Interviewer: How does a binder grip a surface where greasy and aromatic side chains lie among acidic ones, beside a strand with backbone groups open to hydrogen bonding? That is the problem posed by this site on an archaeal plasmid stabilization system protein.

The target sequence is: MSYTVIVLPKAEKHLIKLDQRAFDKIYEHIEELRNNPYNPRPNADIKKLRGFKSPPMYRLRIGKQRLEYFVDESDKTIYIADAFMRSGESDYR

The starting nanobody is: DVQLVESGGGLVQPGGSLRLSCAASGFPVNYFGMGWFRQAPGKEREFIGTISRKDGTTWYAVSEKGRFTISRDNSKNTLYLQMNSLRPEDTAVYYCAREKLSINAEPPYYWGQGTLVTVSS

In silico complex, binder last:
């Protein structure tokens, strides 16, 4: 079935500061992520992040927002570990 | 910081009504599922009901049998519990709770300090 999602405190702290439209958009994309946290697709702009092995890390892009997450397959859980907004090229990840 | 402050508790006679308030700070109340719980002396904390973030759909424990109504006012960032037809068995400390931001998981809650409701003659 689909994955469980847990948003960790650092990511939550960022997300609750968003206005309602932006927050709802993030929530909808997290819902879609549950179907497959690995495969990029039109409504899930996923990239595997370089340099992470234990665990591997992924990024979901949603407009200007970025969610970084990892997946624990033993409990079928996606952990959203960080969230931030891209601010020009100097904040590139 | 997340903070939940319950108020409106007090002494009420059997058959009476009471409205509890839960003032939230640090987050918008409509971003999260929220709920009410209670704990009578010497008993485990008991689930009363919840309100969903998305459309405000409410769910209640079967034991409440339509006596309690949960609502929220986004402009005041406040959650309410309307309690009618109160009985001595409803005497408890009532807690407001916010779900963590999670999907398809048993939600751990952030809790308020509680407000005491006493139903007695």
């Amino acid at each position: 079935m689909s994955y469980t999602v847990i948003v960790l405190p650092k990511a939550e702290k960022h997300l609750i500061k968003l206005d309602q439209r932006a927050f709802d958009k993030i929530y909808e994309h997290i819902e879609e992520l549950r179907n497959n946290p690995y495969n990029p697709r039109p409504n899930a702009d996923i990239k595997k992040l370089r340099g992470f092995k234990s665990p591997p890390m992924y990024r979901l892009r949603i407009g200007k927002q970025r969610l970084e997450y990892f997946v624990d397959e033993s409990d079928k859980t996606i952990y959203i570990a960080d969230a931030f907004m891209r601010s020009g090229e100097s904040d590139y990840r | 910081d997340v903070q939940l402050v319950e108020s409106g508790g007090g002494l009420v006679q059997p058959g009476g009504s009471l409205r509890l308030s839960c003032a939230a700070s640090g987050f918008p109340v409509n971003y999260f599922g929220m709920g009410w719980f209670r704990q009578a002396p010497g008993k485990e904390r008991e689930f009363i009901g919840t309100i969903s973030r998305k459309d405000g759909t409410t769910w209640y424990a079967v034991s409440e049998k339509g006596r309690f109504t949960i609502s929220r006012d986004n402009s005041k960032n406040t959650l309410y519990l309307q309690m009618n037809s109160l009985r001595p068995e409803d005497t408890a400390v009532y807690y407001c709770a916010r779900e963590k931001l999670s999907i398809n998981a048993e939600p751990p809650y952030y809790w308020g300090q509680g407000t005491l409701v006493t139903v007695s003659s």

Designer: Every structure and outcome here comes from a structural model, so each is a plausible prediction that no measurement has verified. Numbering is sequential along each chain, with no antibody scheme. The binder's CDR1 and CDR2 loops face a mostly helical surface, while CDR3 pairs with the target strand at V5 and V7. Each trial is compared with the baseline, the best design up to that point.

Interviewer: In CDR3, N104 has a backbone hydrogen bond with target T4. What does N104I do?

Designer: Predicted affinity is essentially unchanged, so N104 stays. Isoleucine rests against T4 without the hydrogen bond, perhaps trading one modest interaction for another.

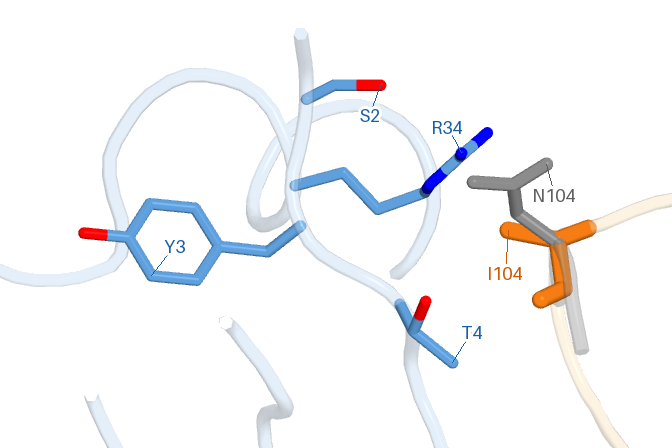
N104I is shown near target T4 and R34, with the old side chain gray, the new one orange and target residues blue. The close-ups each come from a single predicted structure, whose polar contacts are dashed; the text counts only contacts that most of the models share.

Interviewer: F32, in CDR1, lies against target E12 and I16. How does F32W fare?

Designer: It ranks worse, and the binder can no longer be placed reliably. Tryptophan may be too bulky for the space, though there are no dependable contacts to confirm that.

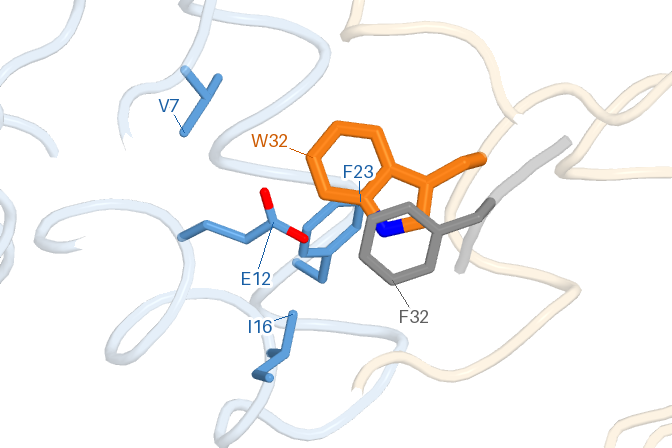
F32W is shown with target V7, E12, I16 and F23.

Interviewer: Its neighbor Y31 contacts target I16, Q20 and F23, and hydrogen bonds to the backbone of L18, D19 and Q20. What about Y31R?

Designer: The mutation is predicted to impair binding, and the binder's position becomes uncertain. Arginine can donate hydrogen bonds, but probably cannot replace a ring that fills space while holding a hydroxyl in place.

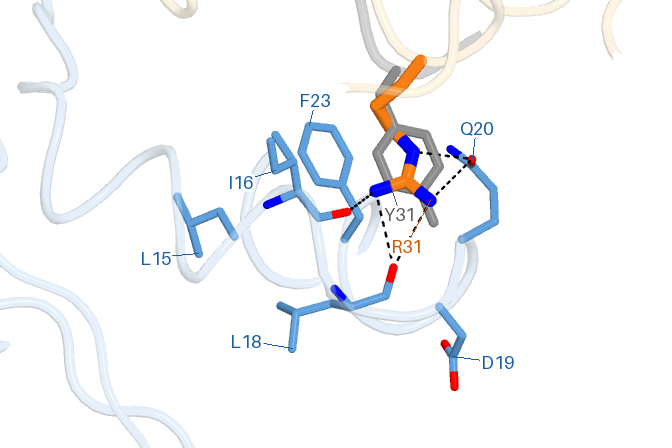
Y31R is shown with target I16, L18, D19, Q20 and F23.

Interviewer: And Y31D, against that same stretch of the target?

Designer: Predicted affinity falls, again with no trustworthy arrangement of the complex. Aspartate is likely too short to reach the tyrosine's partners, and it brings negative charge to an acidic site. Y31 stays.

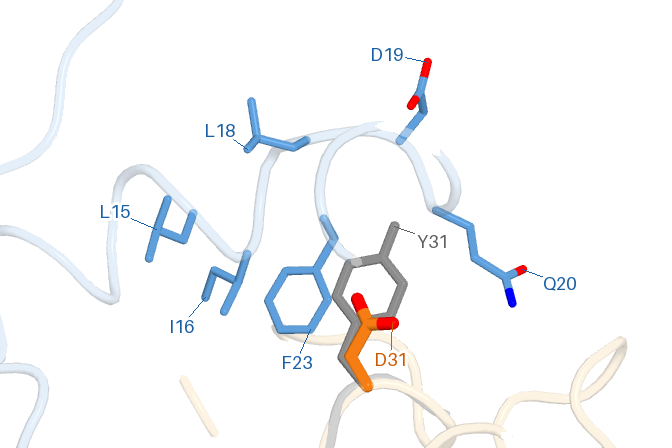
Y31D is laid onto the earlier design's pose, near target I16, L18, D19, Q20 and F23.

Interviewer: L101 in CDR3 makes a backbone hydrogen bond with target V7 and touches V7, E12, F23 and Y27. What happens with L101F?

Designer: Predicted affinity rises sharply, and F101 enters the baseline. It keeps those contacts and also reaches target L15, while binder S102 now meets target I6. The larger ring probably fills the hydrophobic space between strand and helices more completely.

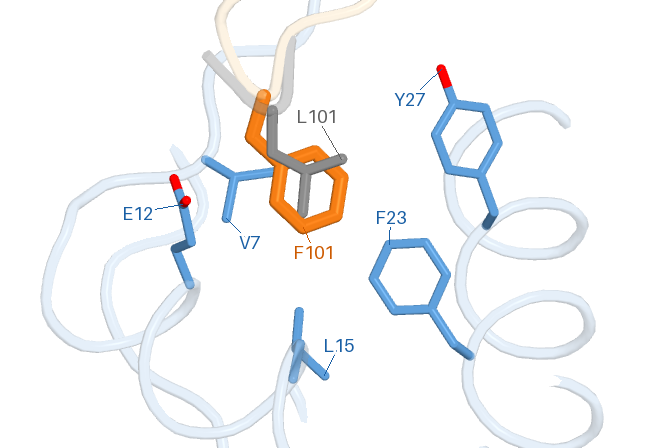
L101F is shown with target V7, E12, L15, F23 and Y27.

Interviewer: R53 in CDR2 forms a salt bridge with target D24 and leans on Y27. How does R53P compare?

Designer: It is predicted to destabilize the complex. Proline makes no lasting contact, and binder F32 loses a contact with target F23. Losing the charge pair is a likely cause, and proline may also constrain the loop.

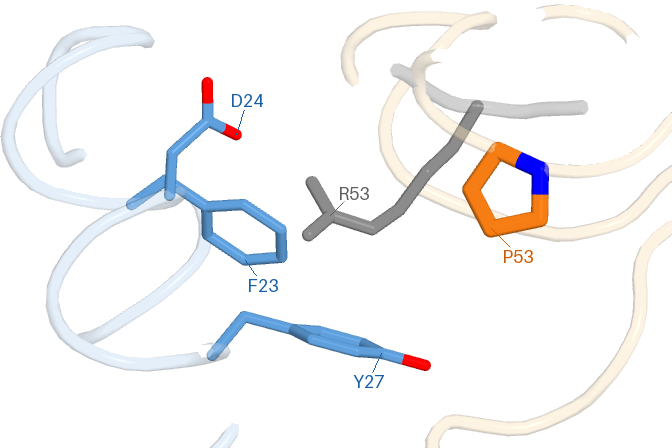
R53P is shown with target F23, D24 and Y27.

Interviewer: Back in CDR3, S102 sits against target I6. What does S102I give?

Designer: It is predicted to improve binding and is carried forward. I102 still meets I6, where a branched hydrocarbon plausibly suits better than a small hydroxyl. Its neighbors adjust too: binder I103 loses target E31, and binder N104 loses target R34 and exchanges its hydrogen bond to T4 for simple packing.

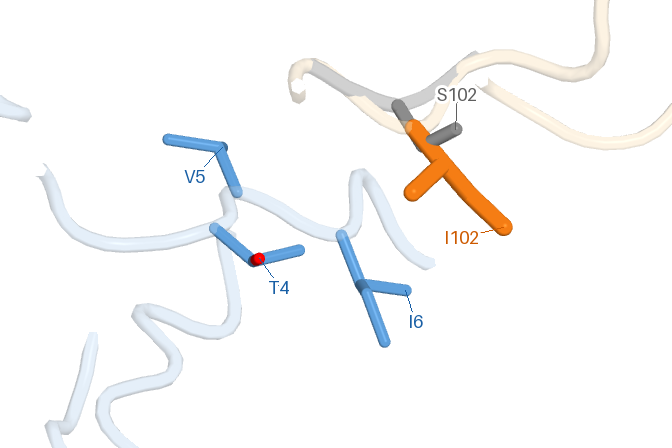
S102I is shown with target T4, V5 and I6.

Interviewer: What if R53W replaces the arginine that engages target D24 and Y27?

Designer: That ranks worse. Tryptophan lies against target F23, D24 and Y27, but cannot form the salt bridge. The added aromatic surface apparently fails to repay the missing charge.

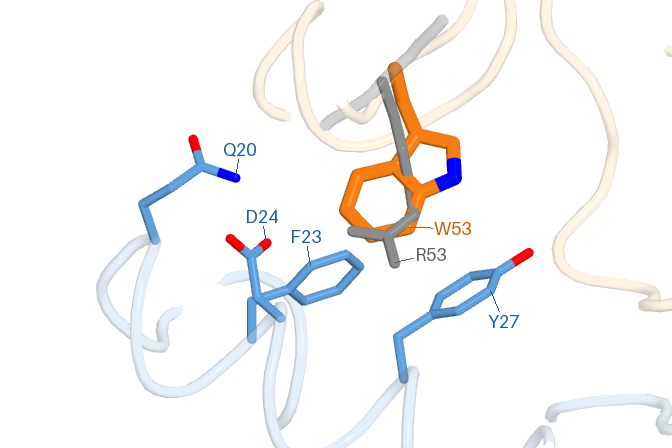
R53W is shown with target Q20, F23, D24 and Y27.

Interviewer: F101 touches target V7, E12, L15, F23 and Y27. With I102 in place, what does F101L do?

Designer: Predicted affinity falls steeply, so F101 stays. Leucine retains V7, F23 and Y27 but loses E12, L15 and the backbone hydrogen bond with V7. This suggests that the ring helps seat the loop as well as filling space.

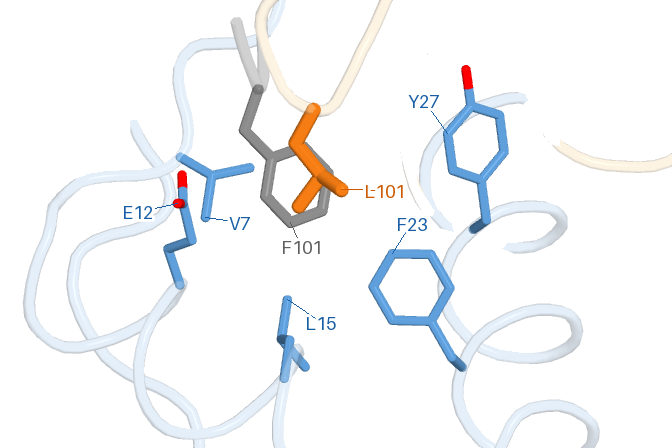
F101L is shown with target V7, E12, L15, F23 and Y27.

Interviewer: N30 in CDR1 hydrogen bonds to target Q20. How about N30M?

Designer: It ranks level with the baseline and is not kept. Methionine lies along Q20 in place of the hydrogen bond, so either kind of contact seems to serve.

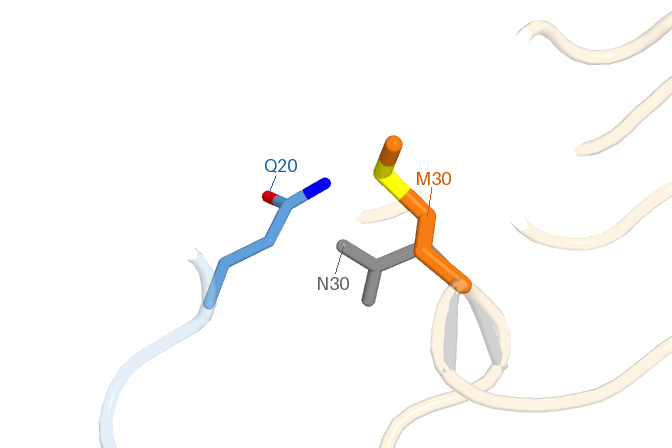
N30M is shown beside target Q20.

Interviewer: In this baseline, F32 contacts target I16 and F23. What follows from F32D?

Designer: It is predicted to destabilize the complex severely, and no reliable binding geometry emerges. A carboxylate beside those nonpolar side chains would probably shed water with nothing to compensate, on top of losing the ring's packing.

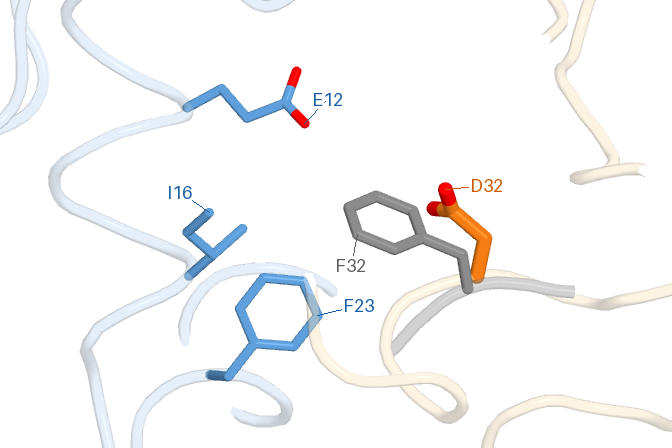
F32D is laid onto the earlier design's pose, near target E12, I16 and F23.

Interviewer: N104 now rests against target T4. What does N104G do?

Designer: Predicted affinity rises, and G104 joins the baseline. The contacts do not explain it: glycine only grazes target T4 and R34, and binder I103 loses its packing against target V5. Glycine allows backbone angles that other residues resist, so it might ease strain in the loop.

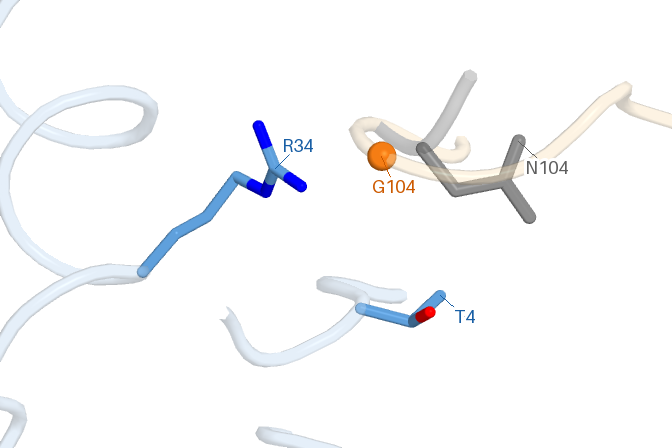
N104G is shown with target T4 and R34.

Interviewer: R53 still pairs with target D24 and touches Y27. Where does R53S land?

Designer: It ranks worse. Serine has no persistent contact with the target, and binder K54 also loses a salt bridge with target E28. A short polar group seems unable to stand in for arginine's reach and charge.

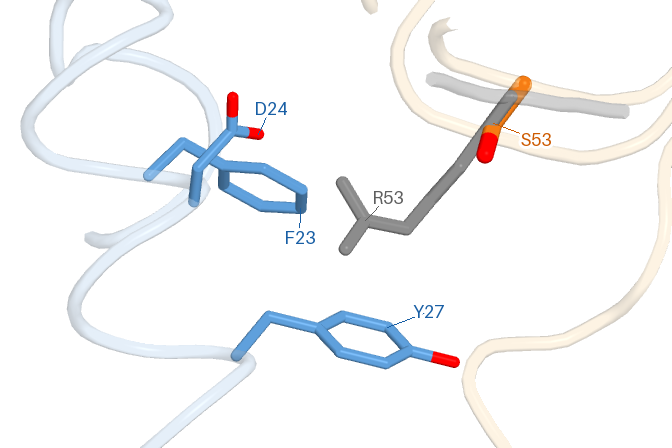
R53S is shown with target F23, D24 and Y27.

Interviewer: R98 in CDR3 forms a salt bridge with target E12. What about R98N?

Designer: It is predicted to impair binding greatly. Asparagine, shorter and neutral, holds on to nothing on the target. E12 borders the binder's F32 and F101, so it may particularly need a countercharge in those nonpolar surroundings.

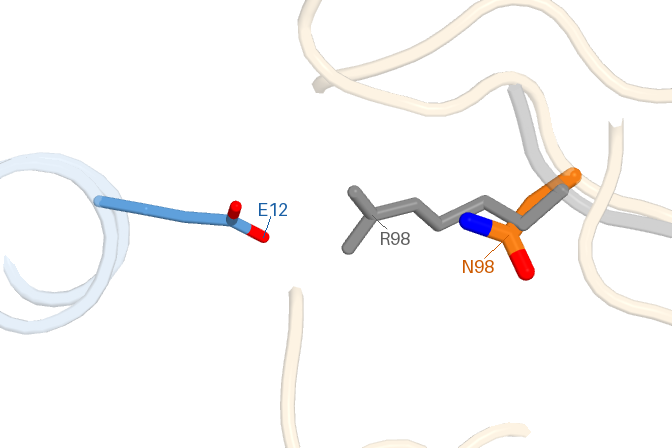
R98N is shown beside target E12.

Interviewer: With G104 in the loop, F101 still contacts target V7, E12, L15, F23 and Y27. How does F101L fare in this setting?

Designer: Predicted affinity falls, and the baseline keeps F101. This time leucine preserves the backbone hydrogen bond with V7, but packs against V7 alone. Since leucine trails with or without that bond, phenylalanine's advantage probably lies in the space it fills.

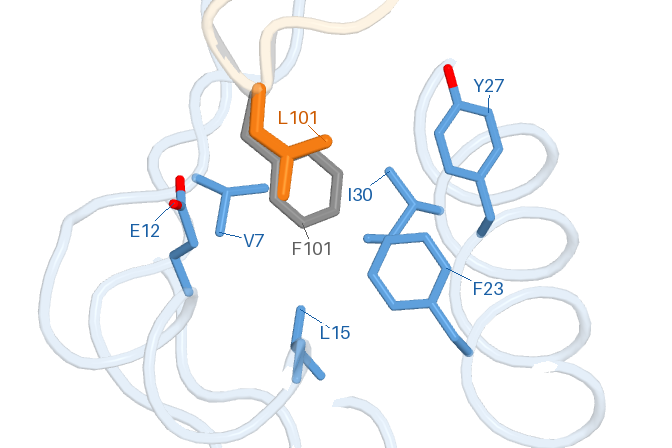
F101L is shown with target V7, E12, L15, F23, Y27 and I30.

Interviewer: A105 in CDR3 only brushes target T4. What does A105T change?

Designer: Predicted binding hardly moves, and A105 stays. Threonine is just as marginal against T4, which suggests a peripheral position. Binder I103 loses its contact with target R34 at no evident cost.

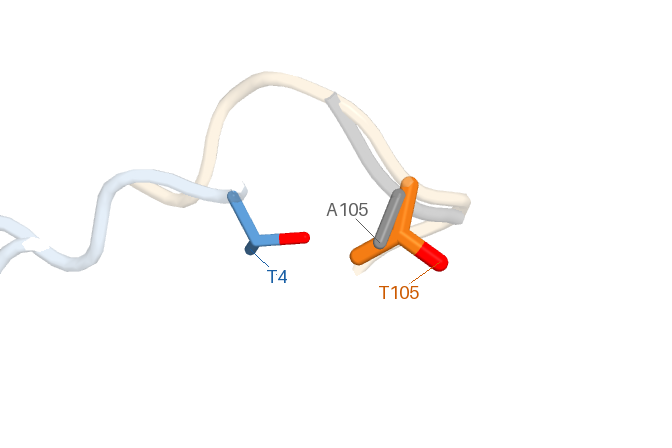
A105T is shown beside target T4.

Interviewer: F32 now lies against target E12, I16 and F23. And F32S?

Designer: It ranks far worse. Serine keeps no stable contact, and although binder R53 gains one with target F23, that does not make up the loss. Serine is uncharged, so removing the ring appears costly even without aspartate's charge.

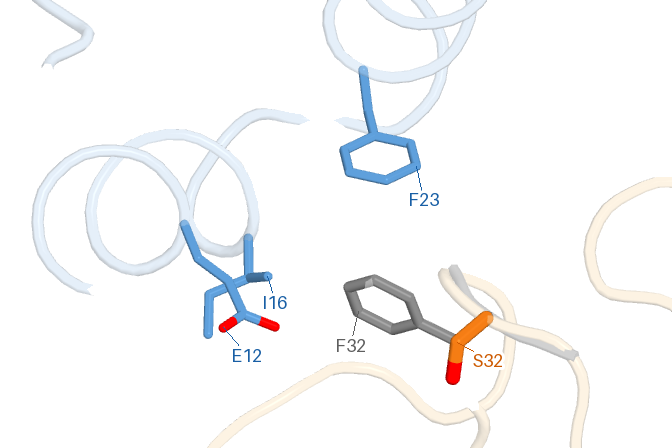
F32S is shown with target E12, I16 and F23.

Interviewer: G26 in CDR1 makes only glancing contact with target I16. What is the effect of G26E?

Designer: The two designs rank about equally, so G26 remains. Glutamate scarcely reaches I16 either, and its charge probably stays in water.

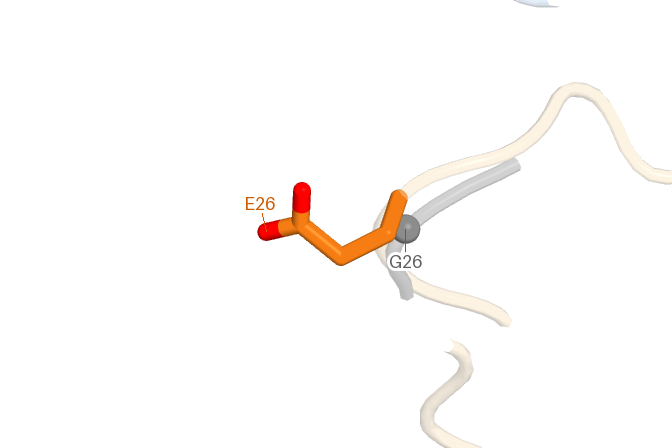
G26E is shown with no target residue close enough to be drawn.

Interviewer: What happens when R53M puts methionine where arginine meets target D24 and Y27?

Designer: It is predicted to impair binding, so R53 stays. Methionine keeps Y27 but loses the D24 salt bridge. Binder K54 also loses its bridge to target E28, and binder I103 its contact with target R34. A long side chain without the charge appears insufficient.

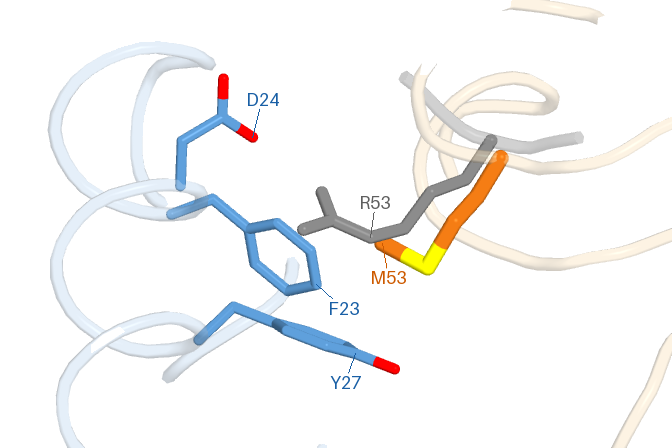
R53M is shown with target F23, D24 and Y27.

Interviewer: Which design ranks best overall?

Designer: The one carrying L101F/S102I/N104G, which ranks far better than the start and has a confidently predicted interface.

Its sequence is: DVQLVESGGGLVQPGGSLRLSCAASGFPVNYFGMGWFRQAPGKEREFIGTISRKDGTTWYAVSEKGRFTISRDNSKNTLYLQMNSLRPEDTAVYYCAREKFIIGAEPPYYWGQGTLVTVSS

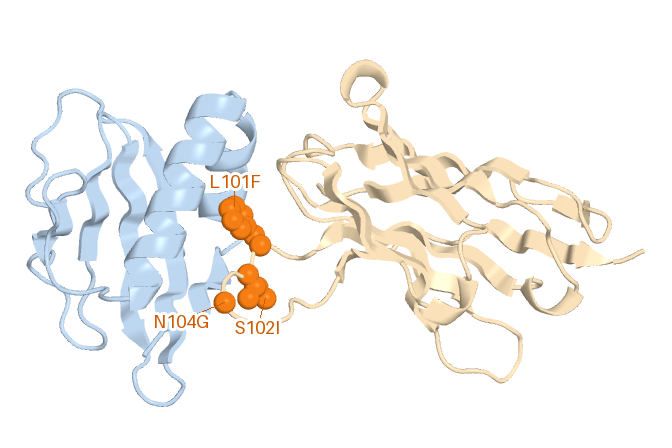
The whole final complex is shown with the target pale blue, the binder pale orange and the L101F/S102I/N104G side chains as orange spheres.

Interviewer: So what does this target want from a binder?

Designer: The predictions favor a CDR3 whose backbone pairs with the target strand, through binder positions 101 and 103. Phenylalanine is preferred to leucine at 101, reaching target L15 as well as F23 and Y27. Isoleucine suits 102, against target I6, and glycine suits 104, possibly for its flexibility. Binder I103 contacts target Y27, I30 and R34, though no trial tests an alternative.

In CDR1, they favor tyrosine at 31, for both packing and hydrogen bonds to the target backbone, and phenylalanine at 32. Around these rings, positive side chains meet the target's acids: binder R98 with E12, R53 with D24, and the untested K54 with E28.

They argue against small polar residues or tryptophan at binder position 32, charged replacements at 31, and neutral ones at 53 or 98. The mutations tried at 26, 30 and 105 make little predicted difference.